Binding a Helical Surface of a Staphylococcal DUF1798 Protein

A patch of hydrophobic side chains bordered by charged and amide groups poses a double problem: a binder must shield the patch from water while leaving the polar groups with partners. One such site, on a DUF1798 domain-containing protein from Staphylococcus, was the target of a 94-residue minibinder. Nothing here was measured; every structure and outcome came from computational prediction.

Target sequence: MTERPFQQLLADISEVESRYIAAREGQQYDFNNDIVPFVGQIDAHLTQTEQATQQFIAQRERIETLLKTLSVSCHDARTSKKQFYDQLKTIKHDIMTIMQ

Starting binder: MSRSEILEWLRALLRQIRVLARRASGSDSDSDDDDDEAFVRALRNARLFSERFILQVRRNYRYLRSIDADDINDDNAERIIRIARALLYIMQSL

The two are predicted to dock like this:
């Protein structure tokens, strides 16, 4: 099932957005108890996508770069709303491109 | 990975963080700032993070810098790696 790792990243994106919304509503996150485990989960899921073909290497690399950034920045309310949602849209587009 | 491989990996990652922090803090290879000061200034300059968060991250940076091979064991190796990656991702986002 070559699509399952990317479906898992879609679920991660939903959690990233949920954490960002909560942060903007006043949720305080702890680096060691909340953020580090989440980053570890995202990193493990990204590793599972490393079998992407050569035709999707650029999309996978952009997903990886952006999702690593968002896995931290989603926890702070001062992250730009426009930048955050623009980056989410880019990741979703890349995932949908790979999964076609 | 063995303890020595984890330590080598950690040292390389900390060198990368040092380069990123000095670039983001506005310090070049200026030796007057220590690594901890440059790290904190890089985080503050980004204006993305609360002071509470910055101090938590600094505590973890100091922890990682203090690690020798004897400090790494089966109980903490995965946690050390995860902390180090989270710090790197923060610095790469600046």
């Amino acid at each position: 099932m070559t699509e399952r790792p990317f479906q898992q990243l879609l679920a991660d994106i939903s959690e990233v957005e949920s954490r960002y919304i909560a942060a903007r509503e006043g949720q305080q996150y702890d680096f060691n108890n909340d953020i580090v485990p989440f980053v570890g989960q995202i990193d493990a899921h990204l590793t599972q996508t490393e079998q992407a073909t050569q035709q999707f290497i650029a999309q996978r690399e952009r997903i990886e770069t952006l999702l690593k950034t968002l896995s931290v920045s989603c926890h702070d309310a001062r992250t730009s709303k426009k930048q955050f949602y623009d980056q989410l849209k880019t990741i979703k587009h890349d995932i949908m491109t790979i999964m076609q | 990975m063995s303890r020595s491989e984890i330590l080598e990996w950690l040292r390389a990652l900390l060198r990368q963080i040092r380069v990123l922090a000095r670039r983001a803090s506005g310090s070049d290879s200026d030796s007057d700032d220590d690594d901890d000061e440059a790290f904190v200034r890089a985080l503050r300059n980004a204006r993305l993070f609360s002071e509470r968060f910055i101090l938590q991250v600094r505590r973890n940076y100091r922890y990682l810098r203090s690690i020798d091979a004897d400090d790494i064991n089966d109980d903490n190796a995965e946690r050390i790696i995860r902390i180090a990656r989270a710090l790197l991702y923060i610095m790469q986002s600046l």

The target presented Phe31, Ile35, Val36, Val39 and Val72 on helices, with Asp30, Asn32, Asp43 and Lys68 around them. The binder laid its third and fourth helices across this surface, while a loop reached the target's Asp76 and Arg78. Each mutant was built from, and compared with, the best design so far, called the incumbent.

The first mutant had tryptophan in place of Gln56, isoleucine in place of Val57 and valine in place of Ile90. The predicted outcome was a large loss. All three original residues had touched the target's Phe31, and Gln56 had also hydrogen-bonded to its backbone and to Asp30. Tryptophan could hardly reproduce those bonds, but the mutant could not be placed reliably, and no single mutation could be blamed.

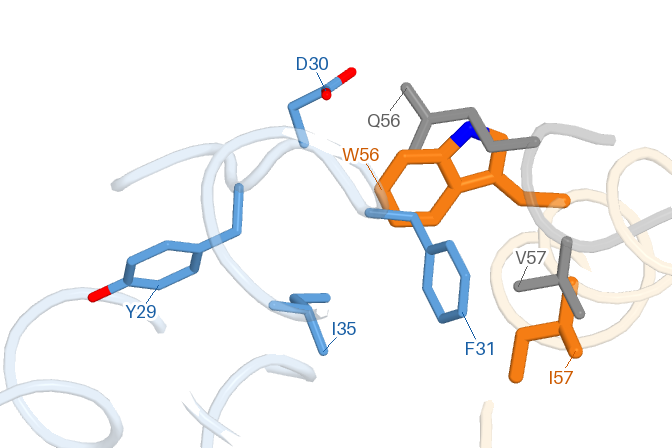
Trp56 and Ile57 near the target's Asp30 and Phe31, with old side chains gray, new ones orange and target residues blue. The close-ups each come from a single predicted structure, whose polar contacts are dashed; the description keeps to bonds found in a majority of the models.

A mutant with valine in place of Ile83, serine in place of Arg85 and aspartate in place of Tyr89 was modelled as engaging the target far less strongly. Its position was uncertain. On the fourth helix, Tyr89 had covered the target's Val39 and Lys68 and hydrogen-bonded to Asp43. Aspartate would bring a like charge toward Asp43 just as the nearby arginine was removed, a plausible but unisolated cause.

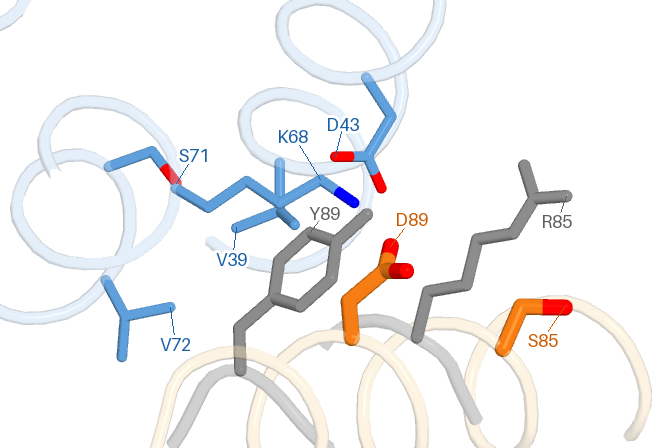
Aspartate in place of Tyr89 and serine in place of Arg85, with the target's Val39, Asp43 and Lys68.

Leucine in place of Val57, on the third helix, was a probable improvement in predicted binding. Both residues rested against the target's Phe31, but leucine reaches farther and generally suits a helix better. The binder's Ala86 now met the target's Val36 and its Tyr89 met Val72, while loop residues Phe49 and Ser50 gave up backbone hydrogen bonds. The helices seemed to have settled more snugly, and this mutant became the incumbent.

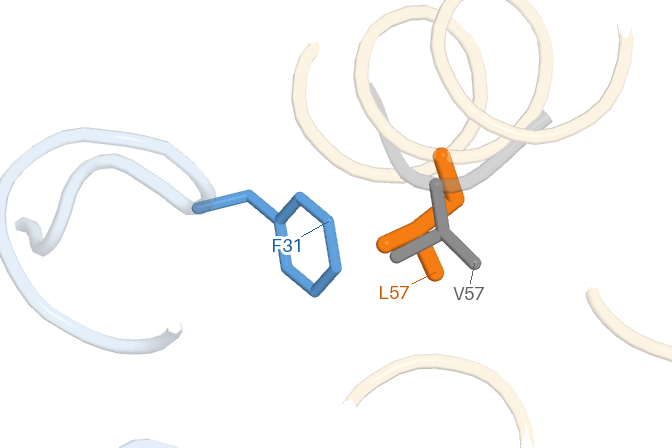
Leucine in place of Val57, beside the target's Phe31.

Phenylalanine in place of Tyr89 appeared to compromise predicted binding severely. The ring kept its neighbours and added the target's Ile42, but without a hydroxyl it could not hydrogen-bond to Asp43. The binder also shifted, and its Gln56 lost the target's Asp30. The hydroxyl had probably both satisfied the carboxylate and helped to position the helix.

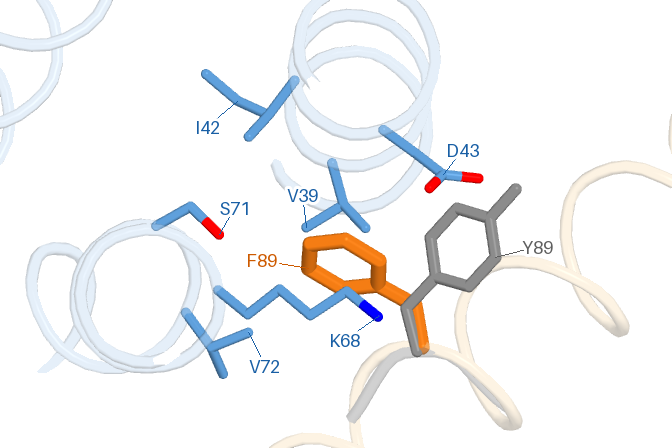
Phenylalanine in place of Tyr89 near the target's Val39, Ile42 and Asp43, with the old binder laid onto the new pose.

Aspartate in place of Leu48, glutamine in place of Asn60 and glutamine in place of Arg82 were together expected to weaken binding. Asp48, in the loop, made a backbone hydrogen bond with the target's Thr79, and Gln82 reached Val36 as well as Gly40. However, Gln60 lacked the asparagine's bond to the target's Asn32, and the binder's Phe53 left Phe31. New peripheral contacts apparently did not repay losses nearer the centre.

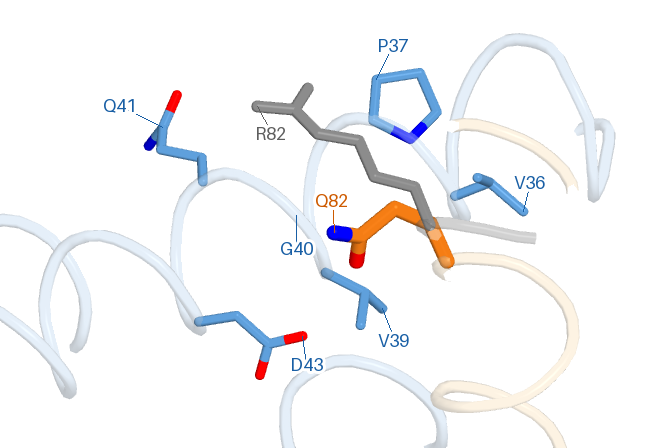
Glutamine in place of Arg82, with the target's Val36 and Gly40.

For tyrosine in place of Leu48, tryptophan in place of Phe53 and threonine in place of Arg82, the computed outcome was a large loss. Tyr48 stayed marginal, and Thr82 exchanged the target's Gly40 for Val36 and Val39. Phe53, on the third helix, had spanned the target's Phe31 and Ile35, whereas tryptophan kept only Ile35. The larger ring may have fitted poorly, though it was not tested alone.

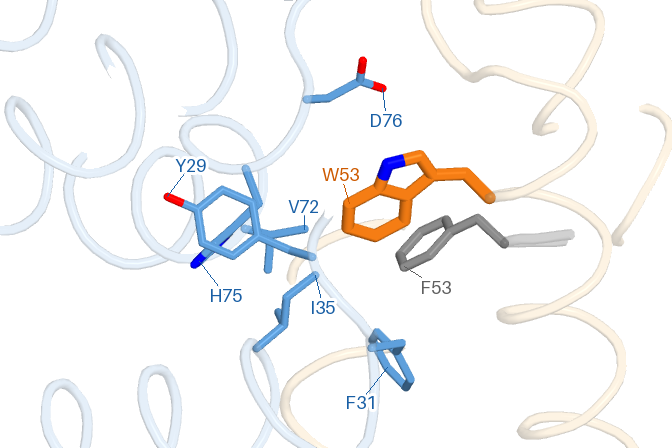
Tryptophan in place of Phe53, with the target's Phe31 and Ile35.

With asparagine in place of Leu48, lysine in place of Arg82 and threonine in place of Ile90, the binder was predicted to engage about as strongly as the incumbent. Residue 48 still only grazed the target, and Lys82 lay over Gly40 as arginine had. Thr90 kept the target's Val72 but not Phe31, and the binder's Tyr89 slipped off Val72. These positions seemed to allow some latitude, although the mutant was not retained.

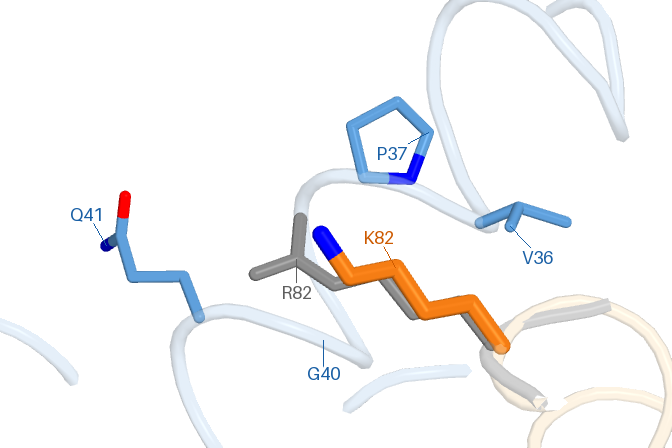
Lysine in place of Arg82, near the target's Val36 and Gly40.

Isoleucine in place of Leu87, on the fourth helix, was a probable impairment in the model. Either isomer touched the target's Phe31, but the binder's Gln56 lost its bond to Asp30, Ala86 left Val36, and the loop rearranged its backbone bonds. Branching closer to the main chain may have nudged the helices in this setting.

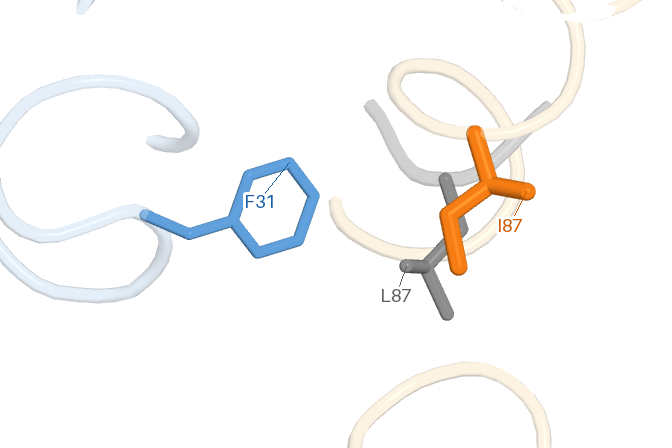
Isoleucine in place of Leu87, beside the target's Phe31.

Asparagine in place of Phe53, tyrosine in place of Ile83 and isoleucine in place of Tyr89 appeared to reduce predicted binding sharply. Tyr83 stayed on the target's Val36, but Ile89 lost Val72 and the hydrogen bond to Asp43. Asn53 abandoned Ile35 and bonded to the backbone of Phe31, while the binder's Gln56 lost its own bonds. A new salt bridge from the binder's Arg85 to Asp43 evidently could not offset the combined damage.

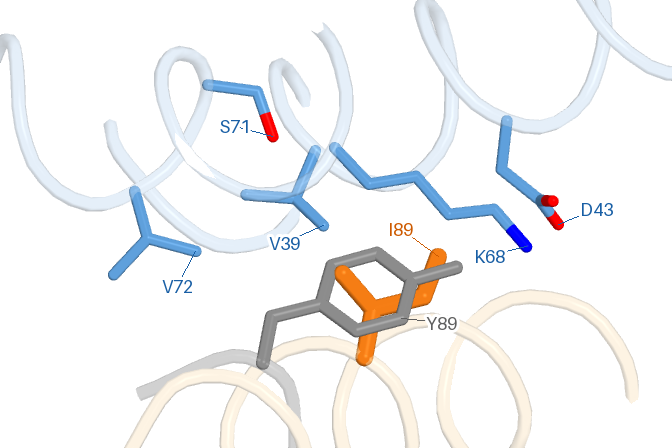
Isoleucine in place of Tyr89, with the target's Val39, Asp43, Lys68 and Val72.

Tyrosine in place of Arg47 was expected to leave binding essentially unchanged. The arginine had made a backbone hydrogen bond to the target's Arg78, which tyrosine merely brushed. This loop contact probably contributed little, and the incumbent stood.

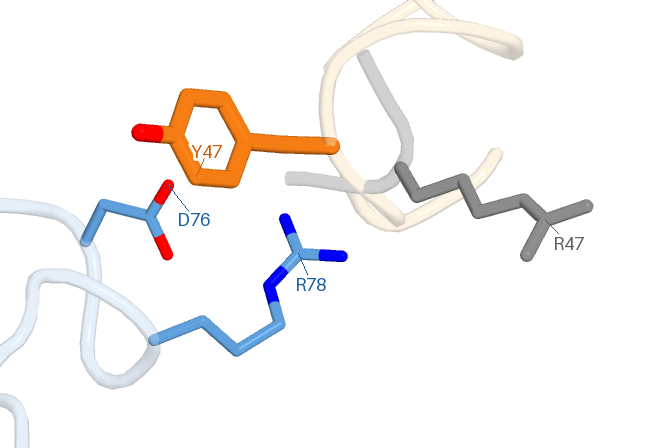
Tyrosine in place of Arg47, near the target's Asp76 and Arg78.

The predicted outcome for isoleucine in place of Arg82, arginine in place of Leu87 and phenylalanine in place of Tyr89 was a large loss. No dependable arrangement of the complex emerged. Removing the Tyr89 hydroxyl had already been costly alone, and putting a charge where leucine had met the target's Phe31 may have compounded the harm.

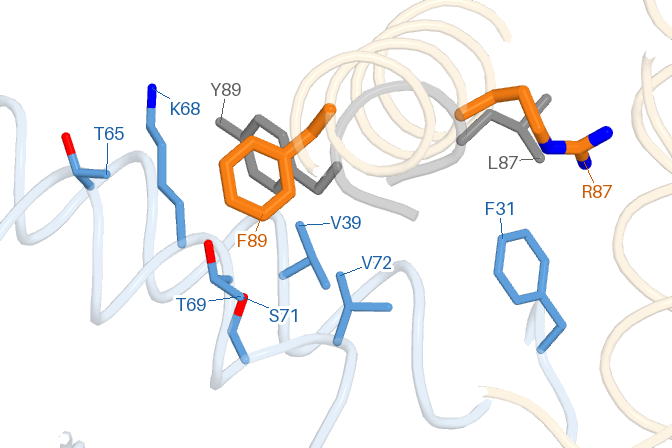
Phenylalanine in place of Tyr89 and arginine in place of Leu87, with the target's Phe31, Val39 and Lys68.

The mutant with isoleucine in place of Asn60 was computed to engage far less strongly than the incumbent. From the third helix, asparagine had both leaned on the target's Phe31 and hydrogen-bonded to Asn32. Isoleucine could offer only the nonpolar contact, though the model was too uncertain to show where it lay.

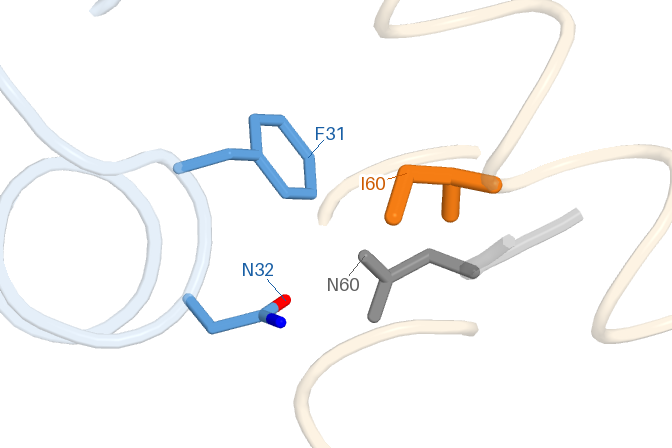
Isoleucine in place of Asn60, with the target's Phe31 and Asn32.

Serine in place of Asn60 was a probable impairment of predicted binding, and a large one. Serine still touched the target's Phe31 but made no bond to Asn32. Polarity alone seemed insufficient, perhaps because the side chain was too short.

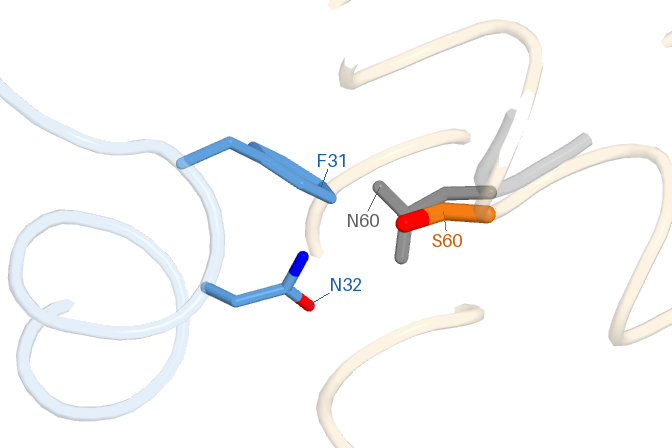
Serine in place of Asn60, with the target's Phe31 and Asn32.

Leucine in place of Asn60 appeared to compromise modelled binding heavily, and the binder found no well-defined position. Leucine resembles asparagine in outline but has no amide to offer the target's Asn32. Taken with serine and isoleucine, it suggested that this position needed both reach and polarity.

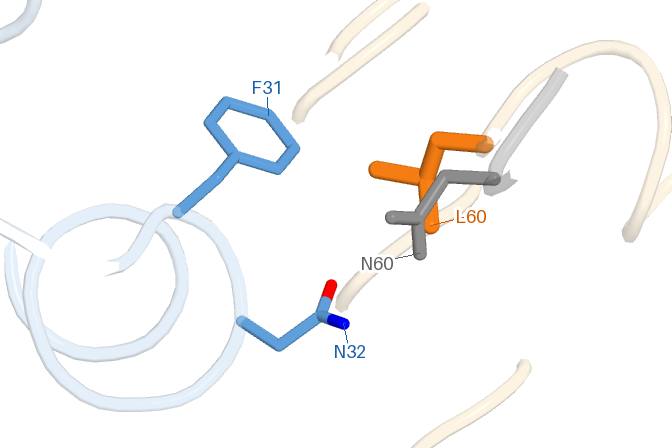
Leucine in place of Asn60, with the target's Phe31 and Asn32.

Leucine in place of Ile83 was expected to weaken binding greatly. Isoleucine had sat firmly against the target's Val36, whereas leucine only skimmed Val36, Phe31 and Asn32. With the same atoms in a different arrangement, the fit probably depended on branching at the beta carbon, next to the backbone.

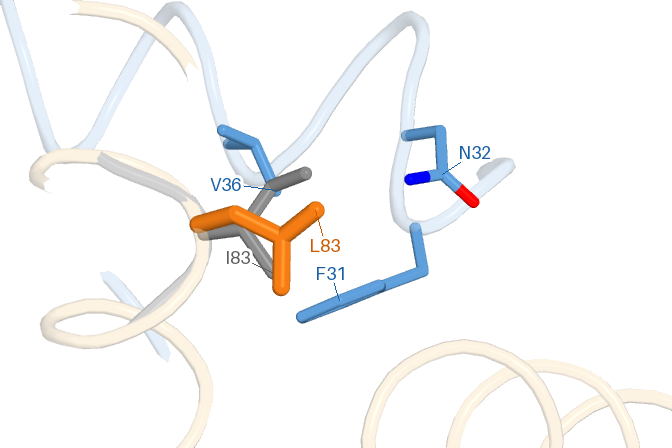
Leucine in place of Ile83, with the target's Phe31, Asn32 and Val36.

For valine in place of Ile83, the predicted outcome was a wash. Valine, also beta-branched, preserved the contact with the target's Val36, supporting the inference that shape mattered more than size. The incumbent kept its isoleucine.

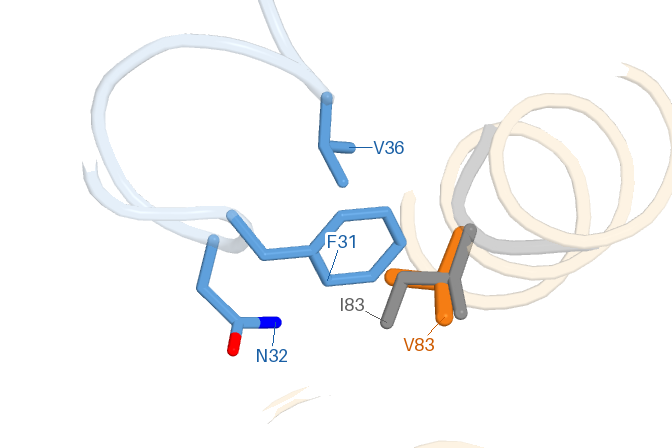
Valine in place of Ile83, with the target's Phe31, Asn32 and Val36.

The mutant with asparagine in place of Arg82 engaged the target more strongly in the prediction. Asparagine still lay over the target's Gly40, and although the binder's Ala86 left Val36, its Arg85 now rested against Asp43 in a salt bridge. Removing a long, positive neighbour one helical turn away may have freed Arg85 to pair. This mutant became the incumbent.

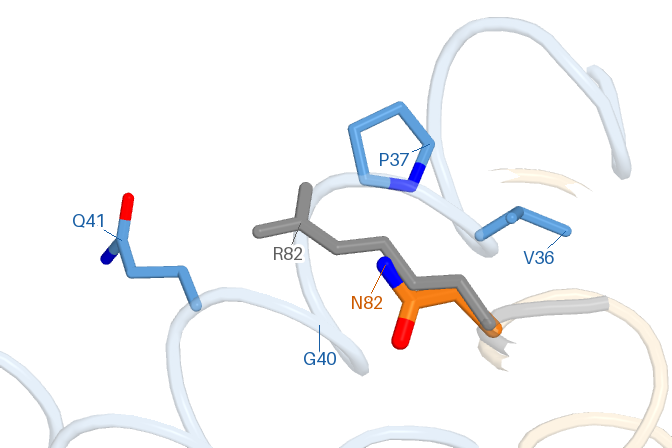
Asparagine in place of Arg82, near the target's Val36 and Gly40.

Glutamine in place of Asn60, arginine in place of Asn82 and alanine in place of Ile90 amounted to a probable wash in the model. Gln60 lost the bond to the target's Asn32, Arg82 sat loosely near Gly40, and Ala90 kept only Val72. New contacts from the binder's Ser50 to Asp76 and Arg52 to Gln28 may have compensated. The Asn32 bond was therefore not indispensable here, where residue 60 remained an amide. The incumbent was kept.

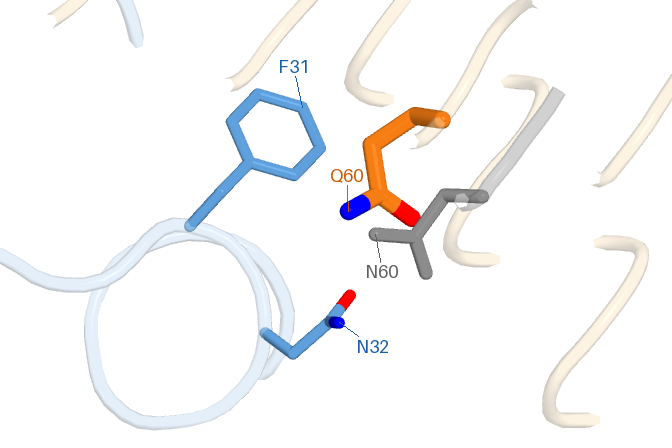
Glutamine in place of Asn60, with the target's Phe31 and Asn32.

Tyrosine in place of Phe53, lysine in place of Arg85 and isoleucine in place of Leu87 appeared to boost predicted binding, and all were retained. Tyr53 spanned the target's Phe31 and Ile35, Lys85 kept the salt bridge to Asp43, and Ile87 touched Phe31, while the binder's Ile90 withdrew from that ring. These contacts did not explain the gain. Ile87 had been unfavourable alone in an earlier incumbent, so either its effect depended on context or its companions outweighed it.

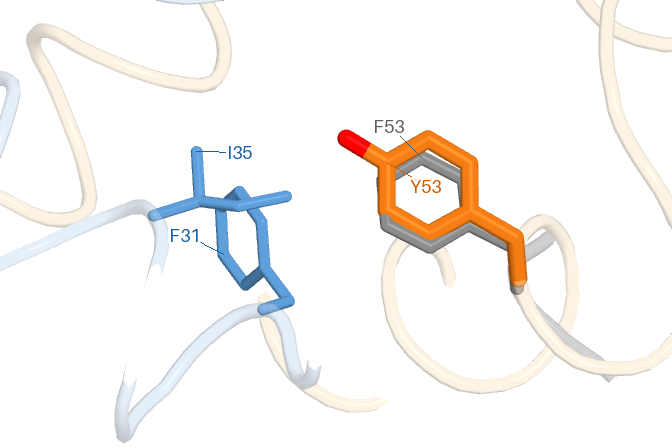
Tyrosine in place of Phe53, with the target's Phe31 and Ile35.

That mutant was the best overall, with a confidently modelled interface and predicted binding far better than at the start. It carried Tyr53, Leu57, Asn82, Lys85 and Ile87.

Final binder: MSRSEILEWLRALLRQIRVLARRASGSDSDSDDDDDEAFVRALRNARLFSERYILQLRRNYRYLRSIDADDINDDNAERIINIAKAILYIMQSL

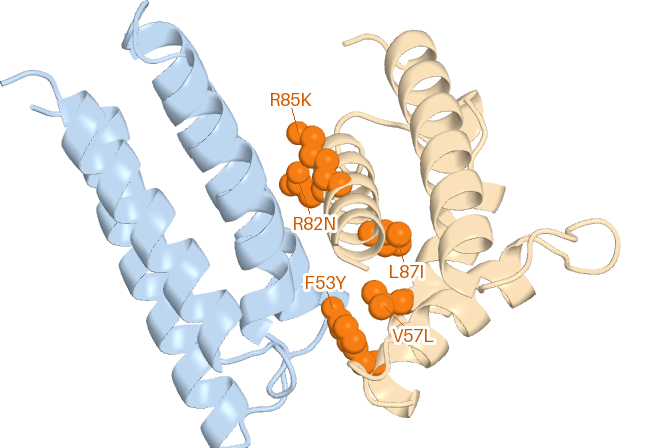
The final complex, with the target pale blue, the binder pale orange and side chains that differ from the start as orange spheres.

The predictions favoured a binder that enclosed the target's Phe31, using a phenylalanine or tyrosine ring at binder position 53, leucine at 57, alanine at 86 and a branched hydrocarbon at 87. Beside these, Gln56 supplied hydrogen bonds to the target's Asp30 and the Phe31 backbone, and position 60 called for an amide, with asparagine bonding to Asn32. The target's Val36 was best met by isoleucine or valine at 83. Its Asp43 was best served by Tyr89, hydroxyl included, and a positive residue at 85, with asparagine preferred to arginine at 82. Loop positions 47 and 48, and position 90, seemed more forgiving.

The clearest things to avoid, on the same predictions, were phenylalanine at 89, leucine at 83, and serine or a hydrocarbon side chain at 60. Tryptophan at 53 or 56, arginine at 87 and aspartate at 89 were suspect, although each was seen only alongside other mutations.